A tryptophan in a loop of the target lies at the heart of this binding site, with greasy side chains and positive charges nearby. The target is a pyridoxamine 5'-phosphate oxidase N-terminal domain-containing protein from Myxococcia, and we approach it with a 63-residue minibinder.

Target sequence: MSAFEKLAKARYVNLETYRKNGSAVQTPVWVARDDGDLVVFTNGDSYKVKRLRHNPKLRIAECSVRGALKGPWHQAIAHVVEDESRKQSAIQAIRDKYGWQMTLVDIGARLGGTKKNWAVLAIRLTGDE

Starting binder: DPEERRLIATAALEAFVQFLNNGLAAALRTLERFAERHPDSDSEKARETFLQIALPFGVDEDD

Backbone model:
Amino acid sequence: MSAFEKLAKARYVNLETYRKNGSAVQTPVWVARDDGDLVVFTNGDSYKVKRLRHNPKLRIAECSVRGALKGPWHQAIAHVVEDESRKQSAIQAIRDKYGWQMTLVDIGARLGGTKKNWAVLAIRLTGDE
Amino acid sequence: DPEERRLIATAALEAFVQFLNNGLAAALRTLERFAERHPDSDSEKARETFLQIALPFGVDEDD
Repeated sequence: MSAFEKLAKARYVNLETYRKNGSAVQTPVWVARDDGDLVVFTNGDSYKVKRLRHNPKLRIAECSVRGALKGPWHQAIAHVVEDESRKQSAIQAIRDKYGWQMTLVDIGARLGGTKKNWAVLAIRLTGDE
Repeated sequence: DPEERRLIATAALEAFVQFLNNGLAAALRTLERFAERHPDSDSEKARETFLQIALPFGVDEDD
């Protein structure tokens, strides 16, 4: 099974993104496959999104919900998806994978009023996987 | 047990709304109150469910 396929099937993945000074920050996230990309939906105002807009290079690895690694790091590159049709496709892939958990997110976001700030990251593995 | 599953999901959802509005500490207090009010319920499952659904929003992120 390819690194892409293993990561796409993982329940959670850890994203290692980099501050301007080069220091690393690791954040566990949900992940899904959408076409040829790994996709992540997250808070658009989060620091991980800001870091990736500045430096799109990252490492990605399967992890537990708390971030404990379950596999090797893979080099990758991410971009913030701007196209609305592409964002909705990615969100649907995440809904299909996470089922009732995403239903709870939807309900809570409506009650908290935060769903308009969602961002989608599209991630491609690079050569040194 | 469908009744317990509903109670756990409701607790996790309340904690998630508290997290979005008032931050992680408020969410954890909500889960602690759930454990106190419902000692026969699986409060650890409620906590884990909260962590799982809060993950997209950076439960451990501070930058």

Every structure here, and every rise or fall in binding, comes from computation, with no measurement to confirm it.

That tryptophan is the target's Trp30, and the binder meets it with Gln52, Leu55 and Pro56. The binder's first helix lies along a target helix, its third helix reaches Trp30, and its tail runs past the target's Arg19, Lys48 and Arg51. Edits are always in the binder. Each mutant is made from, and compared with, the best design so far, which we call the template.

## Mutant 1: positions 13 and 57

We begin with Leu13→Ile + Phe57→Met. Leu13, in the first helix, touches the target's Ile107, while Phe57, just past the third helix, rests against its Val105 and Trp118.

Computed binding goes down. Ile13 touches the target's Leu104 instead, and Met57 keeps Trp118 but trades Val105 for Asn43. A flexible methionine may fill this hydrophobic spot less well than a ring, though either edit could be responsible.

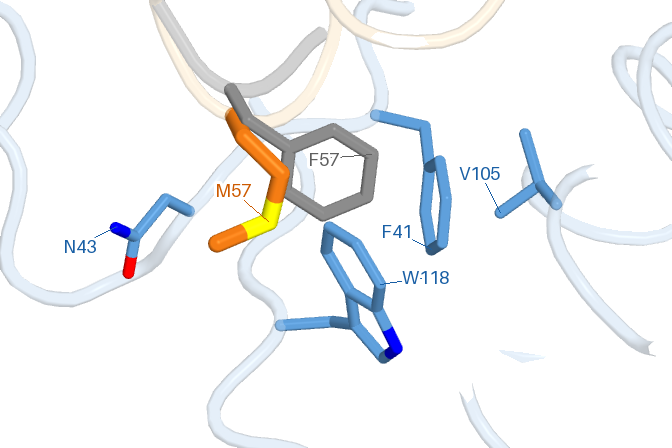
Phe57→Met near the target's Val105 and Trp118, with the old side chain gray, the new one orange and target residues blue. Each close-up shows one of several predicted models, with close polar atoms joined by dashes; the description keeps to bonds found in a majority of the models.

## Mutant 2: positions 53 and 55

Ile53→Val + Leu55→Tyr changes the third helix. Ile53 contacts the target's Gln101 and Leu104, and Leu55 nestles among its Tyr12, Pro28, Val29, Trp30 and Val65.

This mutant ranks far lower. Val53 keeps both partners, but Tyr55 loses Tyr12, Val29 and Trp30 and reaches the target's Arg66. The binder's Glu61 also loses its backbone hydrogen bonds to the target. Tyrosine is probably too large for the leucine's pocket.

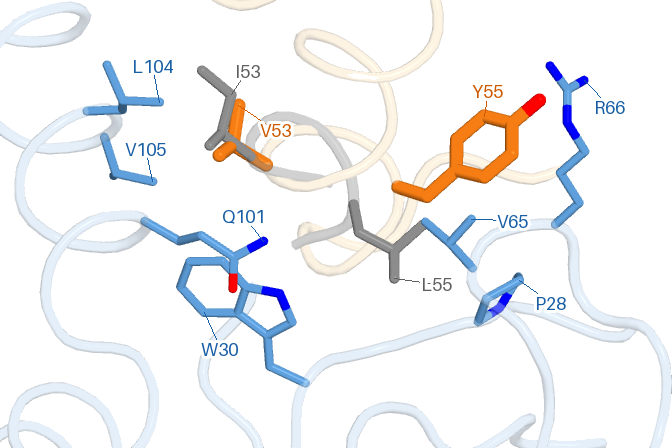
Ile53→Val + Leu55→Tyr with the target's Pro28, Trp30, Val65 and Leu104.

## Mutant 3: positions 20 and 63

Next comes Leu20→Val + Asp63→Gln. Leu20, in the first helix, only grazes the target's Gly108, Ala109 and Thr114. The terminal Asp63 touches the target's Tyr47 and forms salt bridges with its Arg19 and Arg51.

The calculation disfavors the pair. Val20 sits against the target's Gly108 and Gly112, while the binder's Val17 loses Gly108. Gln63 gives up the salt bridges but hydrogen-bonds to Arg19 through its backbone. We cannot separate the lost charge from the altered packing.

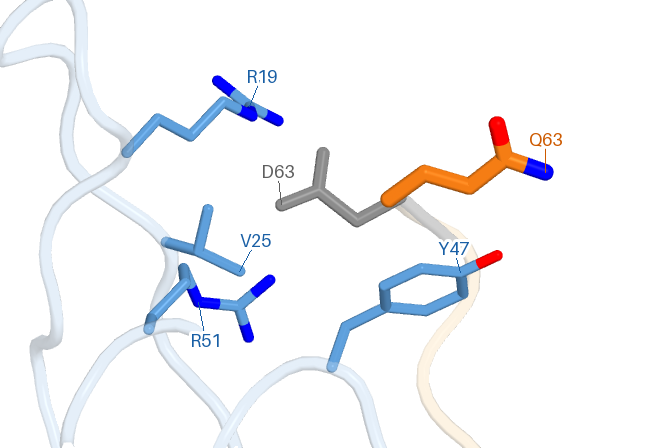
Asp63→Gln beside the target's Arg19, Tyr47 and Arg51.

## Mutant 4: positions 53 and 61

Now take Ile53→Tyr + Glu61→Ile. Ile53 lies against the target's Gln101 and Leu104. Glu61, in the tail, touches the target's Thr27, hydrogen-bonds to the backbone of its Tyr47 and Lys48, and pairs with the charges of Lys48 and Arg51.

The mutant comes out far behind in the prediction, with no reliable placement of the binder. Isoleucine cannot make those polar side-chain bonds, and tyrosine may crowd the target helix.

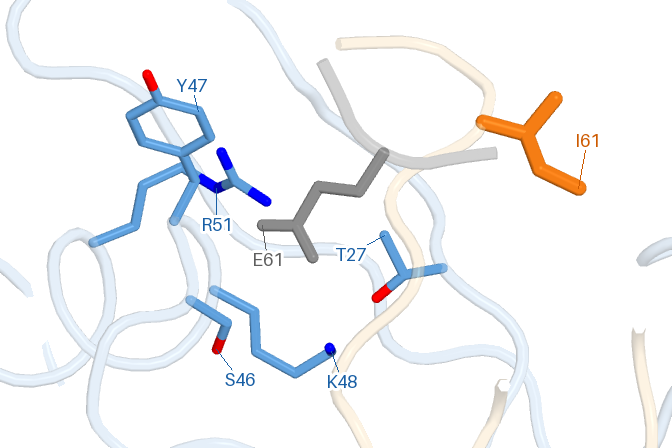
Glu61→Ile with the target's Thr27, Tyr47, Lys48 and Arg51.

## Mutant 5: positions 60 and 63

Asp60→Tyr + Asp63→Pro removes two acids from the tail. Asp60 has no lasting target contact, whereas Asp63 touches the target's Tyr47 and pairs with its Arg19 and Arg51.

Computed binding goes up, and this becomes the template. Tyr60 finds no steady partner either. Pro63 keeps Tyr47 and makes a backbone hydrogen bond to Arg19, just as Gln63 did, so contacts don't explain the gain. Proline may stiffen the tail, and those terminal salt bridges appear dispensable.

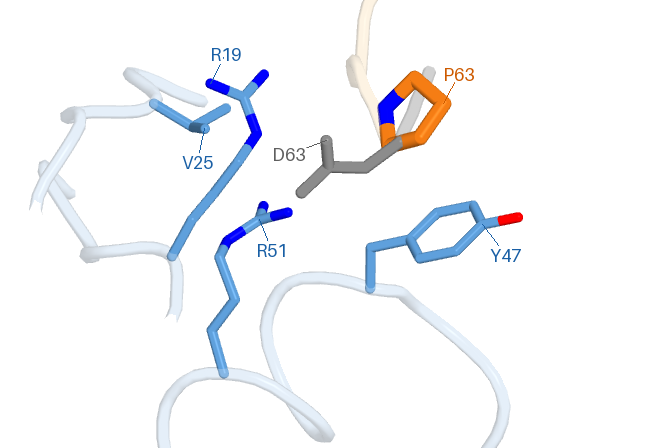
Asp63→Pro beside the target's Arg19, Tyr47 and Arg51.

## Mutant 6: positions 13, 48 and 57

Here we have Leu13→Asn + Glu48→Leu + Phe57→Tyr. In the template, Leu13 touches the target's Ile107, Glu48 in the third helix pairs with its Arg66, and Phe57 contacts its Phe41, Val105 and Trp118.

The result is inferior by the score. Asn13 hydrogen-bonds to the backbone of the target's Leu104, Leu48 merely brushes Val65 and Arg66, and Tyr57 retains only Val105. The new bond probably cannot repay the lost packing and salt bridge.

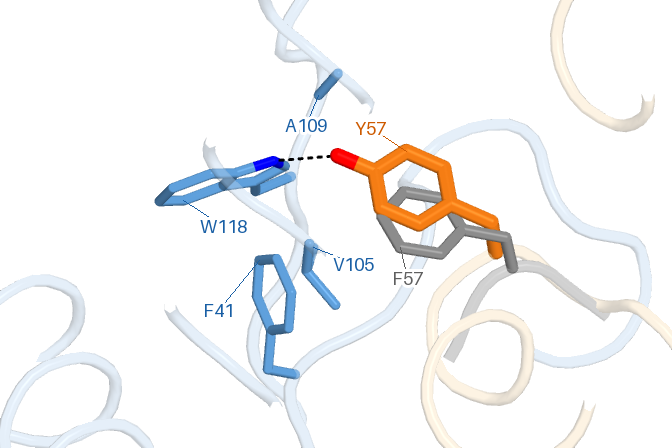
Phe57→Tyr among the target's Phe41, Val105 and Trp118.

## Mutant 7: positions 17, 53 and 55

Consider Val17→Leu + Ile53→Asn + Leu55→Phe. Val17, in the first helix, meets the target's Gly108 and Leu111. Ile53 covers its Gln101, Leu104 and Val105, and Leu55 fills the pocket by Trp30.

The design ranks far lower, and its position on the target is uncertain. A polar residue on a greasy patch and a ring in a leucine-sized pocket are both plausible causes.

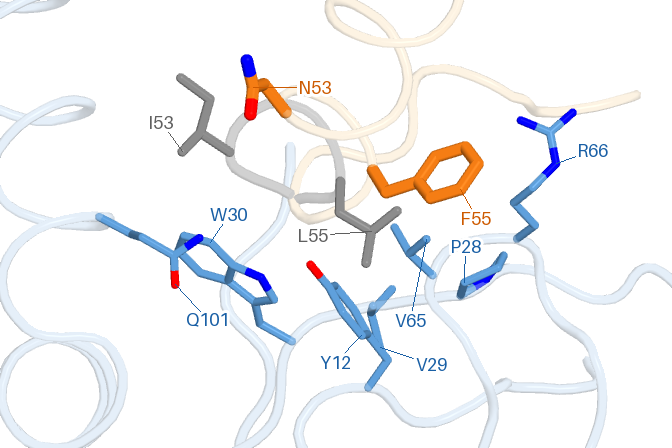
Ile53→Asn + Leu55→Phe near the target's Tyr12, Trp30, Val65 and Gln101.

## Mutant 8: positions 44 and 61

In Glu44→Asp + Glu61→Phe, both starting residues are acids. Glu44, in the third helix, just reaches the target's Arg66, while Glu61 binds around its Tyr47, Lys48 and Arg51.

Computed binding goes down. Asp44 has no steady partner, and Phe61 only skims the target's Thr27. The binder's Asp62 takes over the salt bridge to Lys48, but Pro63 loses its contacts. The tail seems to rearrange to supply the missing acid.

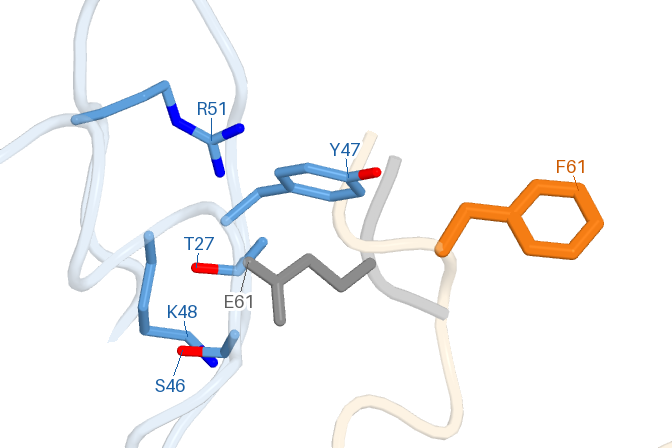
Glu61→Phe with the target's Thr27, Tyr47, Lys48 and Arg51.

## Mutant 9: positions 48, 53 and 55

Glu48→Leu + Ile53→His + Leu55→Tyr all fall in the third helix. Glu48 pairs with the target's Arg66, Ile53 lies on its Leu104 and neighbors, and Leu55 sits against Trp30.

The calculation strongly disfavors this mutant and settles on no trustworthy complex. Crowding at position 55 again fits, though the other edits may contribute.

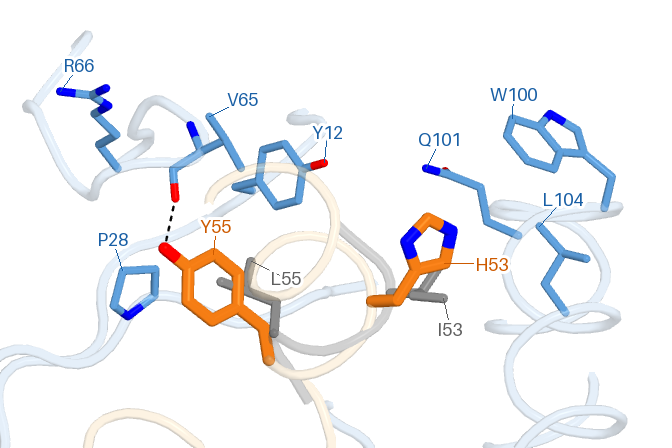
Ile53→His + Leu55→Tyr with the target's Tyr12, Pro28, Val65 and Leu104.

## Mutant 10: position 62

Asp62→His replaces a tail residue whose backbone hydrogen-bonds to the target's Arg51.

Computed binding is essentially unchanged, so the template stays. His62 preserves that bond and adds contact with the target's Val25. A main-chain interaction presumably cares little which side chain is attached.

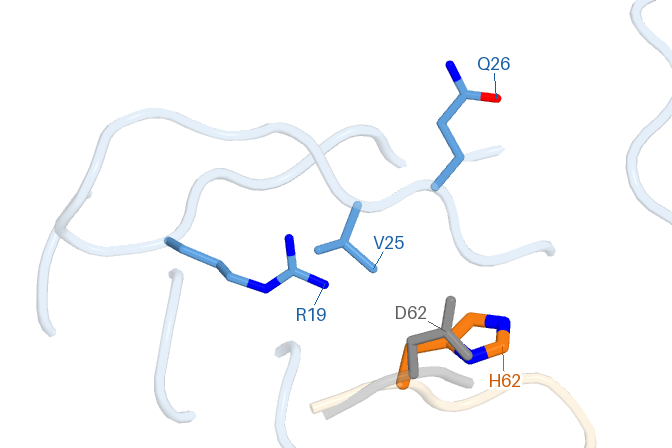
Asp62→His near the target's Arg19, Val25 and Gln26.

## Mutant 11: position 55

Leu55→Trp changes only the residue enclosed by the target's Tyr12, Pro28, Val29, Trp30 and Val65.

It falls far behind in the prediction, and the binder has no dependable docking position. This time the loss belongs to position 55 alone. Together with the tyrosine and phenylalanine mutants, it suggests a pocket too tight for aromatic rings.

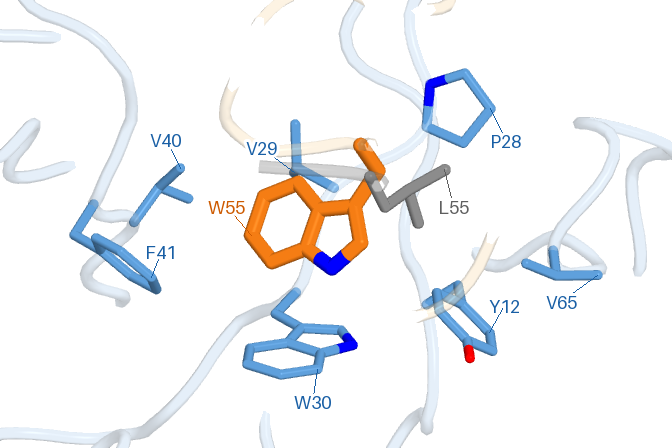
Leu55→Trp among the target's Tyr12, Pro28, Val29, Trp30 and Val65.

## Mutant 12: positions 13 and 51

We turn to Leu13→Tyr + Leu51→Gly. Leu13 touches the target's Ile107, and Leu51, in the third helix, lightly contacts its Val65 and Arg66.

The pair is far inferior by the score. Tyr13 spreads over the target's Ile107, Gly108 and Leu111, but the binder's Val17 loses Gly108 and Glu61 loses Tyr47. Gly51 hardly reaches Val65. Glycine may weaken the helix carrying Leu55, or the tyrosine may displace its neighbors.

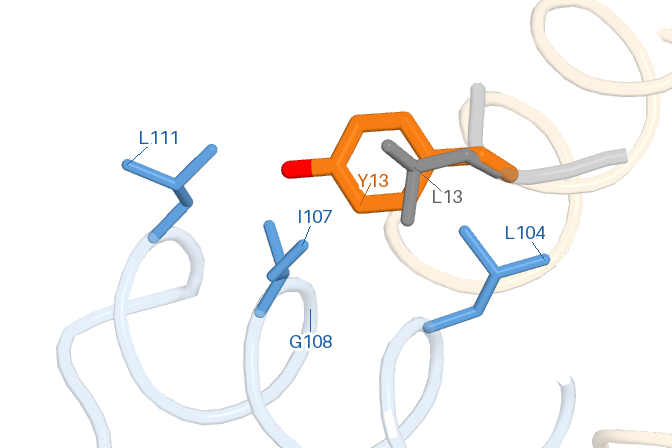
Leu13→Tyr against the target's Ile107, Gly108 and Leu111.

## Mutant 13: position 61

Glu61→Gln keeps the shape but removes the charge of the residue that binds the target's Tyr47 backbone, Lys48 and Arg51.

This mutant ranks lower. Gln61 retains only the target's Thr27, and the binder's Asp62 and Pro63 lose contacts too. The negative charge appears to anchor the tail, consistent with the isoleucine and phenylalanine mutants.

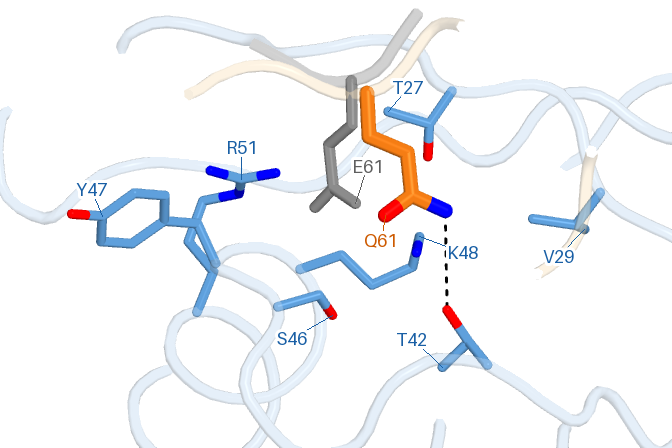
Glu61→Gln with the target's Thr27, Tyr47, Lys48 and Arg51.

## Mutant 14: position 21

Asn21→Arg alters a first-helix residue resting against the target's Gly112.

The calculation favors it, and we carry it forward as the template. Arg21 keeps Gly112 and adds a hydrogen bond to the backbone of the target's Leu111. Carbonyls at a helix end often lack partners, and the longer arginine can probably reach one that asparagine cannot.

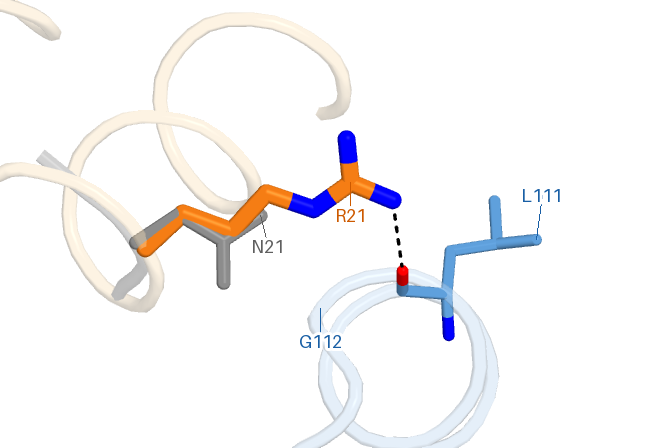
Asn21→Arg beside the target's Leu111 and Gly112.

## Mutant 15: position 53

Ile53→Val now appears alone, trimming one carbon from the side chain touching the target's Gln101 and Leu104.

Computed binding goes down. Val53 contacts the target's Leu104 and Val105 but no longer Gln101. Valine likely fills this patch less completely, so it may also share the blame in mutant 2.

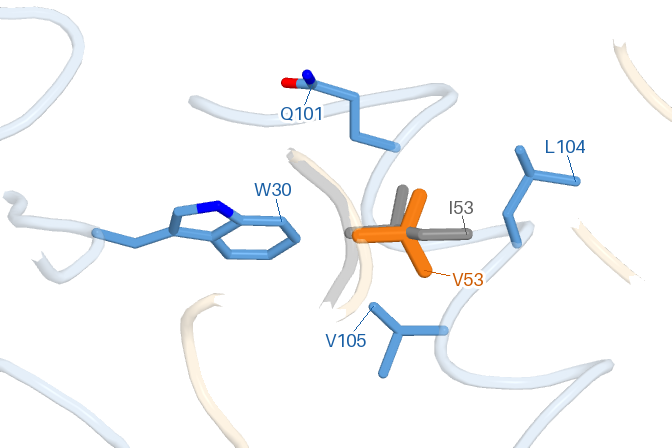
Ile53→Val near the target's Gln101, Leu104 and Val105.

## Mutant 16: positions 16, 44 and 51

Phe16→Leu + Glu44→Ala + Leu51→Glu spans two helices. Phe16 lies against the target's Val105 and Gly108, Glu44 now pairs with its Arg66, and Leu51 brushes Val65 and Arg66.

The mutant comes out ahead in the prediction and becomes the template. Leu16 keeps only Gly108, and Ala44 has no steady contact. Glu51 leans on Val65 and takes over the salt bridge to Arg66. Nearby, the binder's Leu20 gains the target's Gly112 and Gln52 hydrogen-bonds to its Tyr12, although some other contacts fade. Glutamate plausibly suits a spot both greasy and charged, but no edit is isolated.

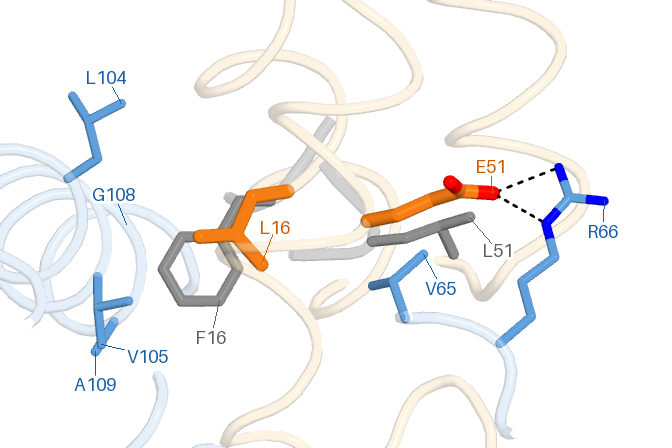
Phe16→Leu + Leu51→Glu with the target's Val65, Arg66, Val105 and Gly108.

## What this target wants

Mutant 16 is the best design overall, ranking far higher than the start with a confidently predicted interface. It carries Phe16→Leu + Asn21→Arg + Glu44→Ala + Leu51→Glu + Asp60→Tyr + Asp63→Pro.

Final binder: DPEERRLIATAALEALVQFLRNGLAAALRTLERFAERHPDSDSAKARETFEQIALPFGVYEDP

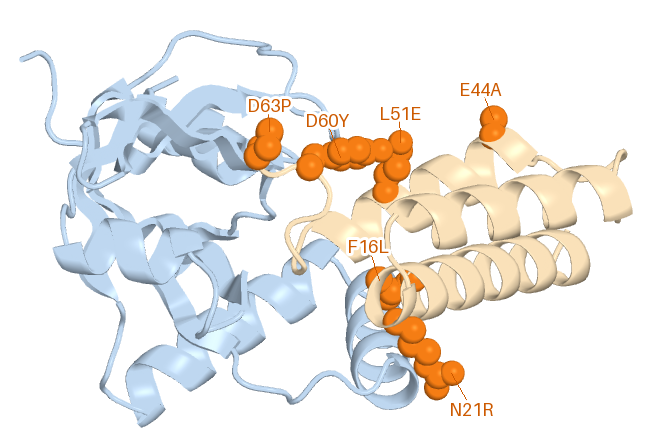
The final complex, with the target pale blue, the binder pale orange and side chains that differ from the start as orange spheres.

The predictions favor a hydrophobic center of closely fitted side chains: binder Leu55 in the pocket by the target's Trp30, Ile53 against its Leu104, and probably Phe57 against its Val105 and Trp118. The binder's Gln52 and Pro56 also contact Trp30, but were never varied.

Around that center, they favor an acid at binder position 61 for the target's Lys48 and Arg51, and arginine at 21 for the backbone of its Leu111. With less certainty, they support aliphatic residues at 13, 16, 17 and 20 along the target helix, glutamate at 51 facing the target's Arg66, and tyrosine at 60 with proline at 63. Position 62 tolerates histidine.

What the predictions warn against is an aromatic ring at 55, a smaller or more polar residue at 53, and losing the charge at 61.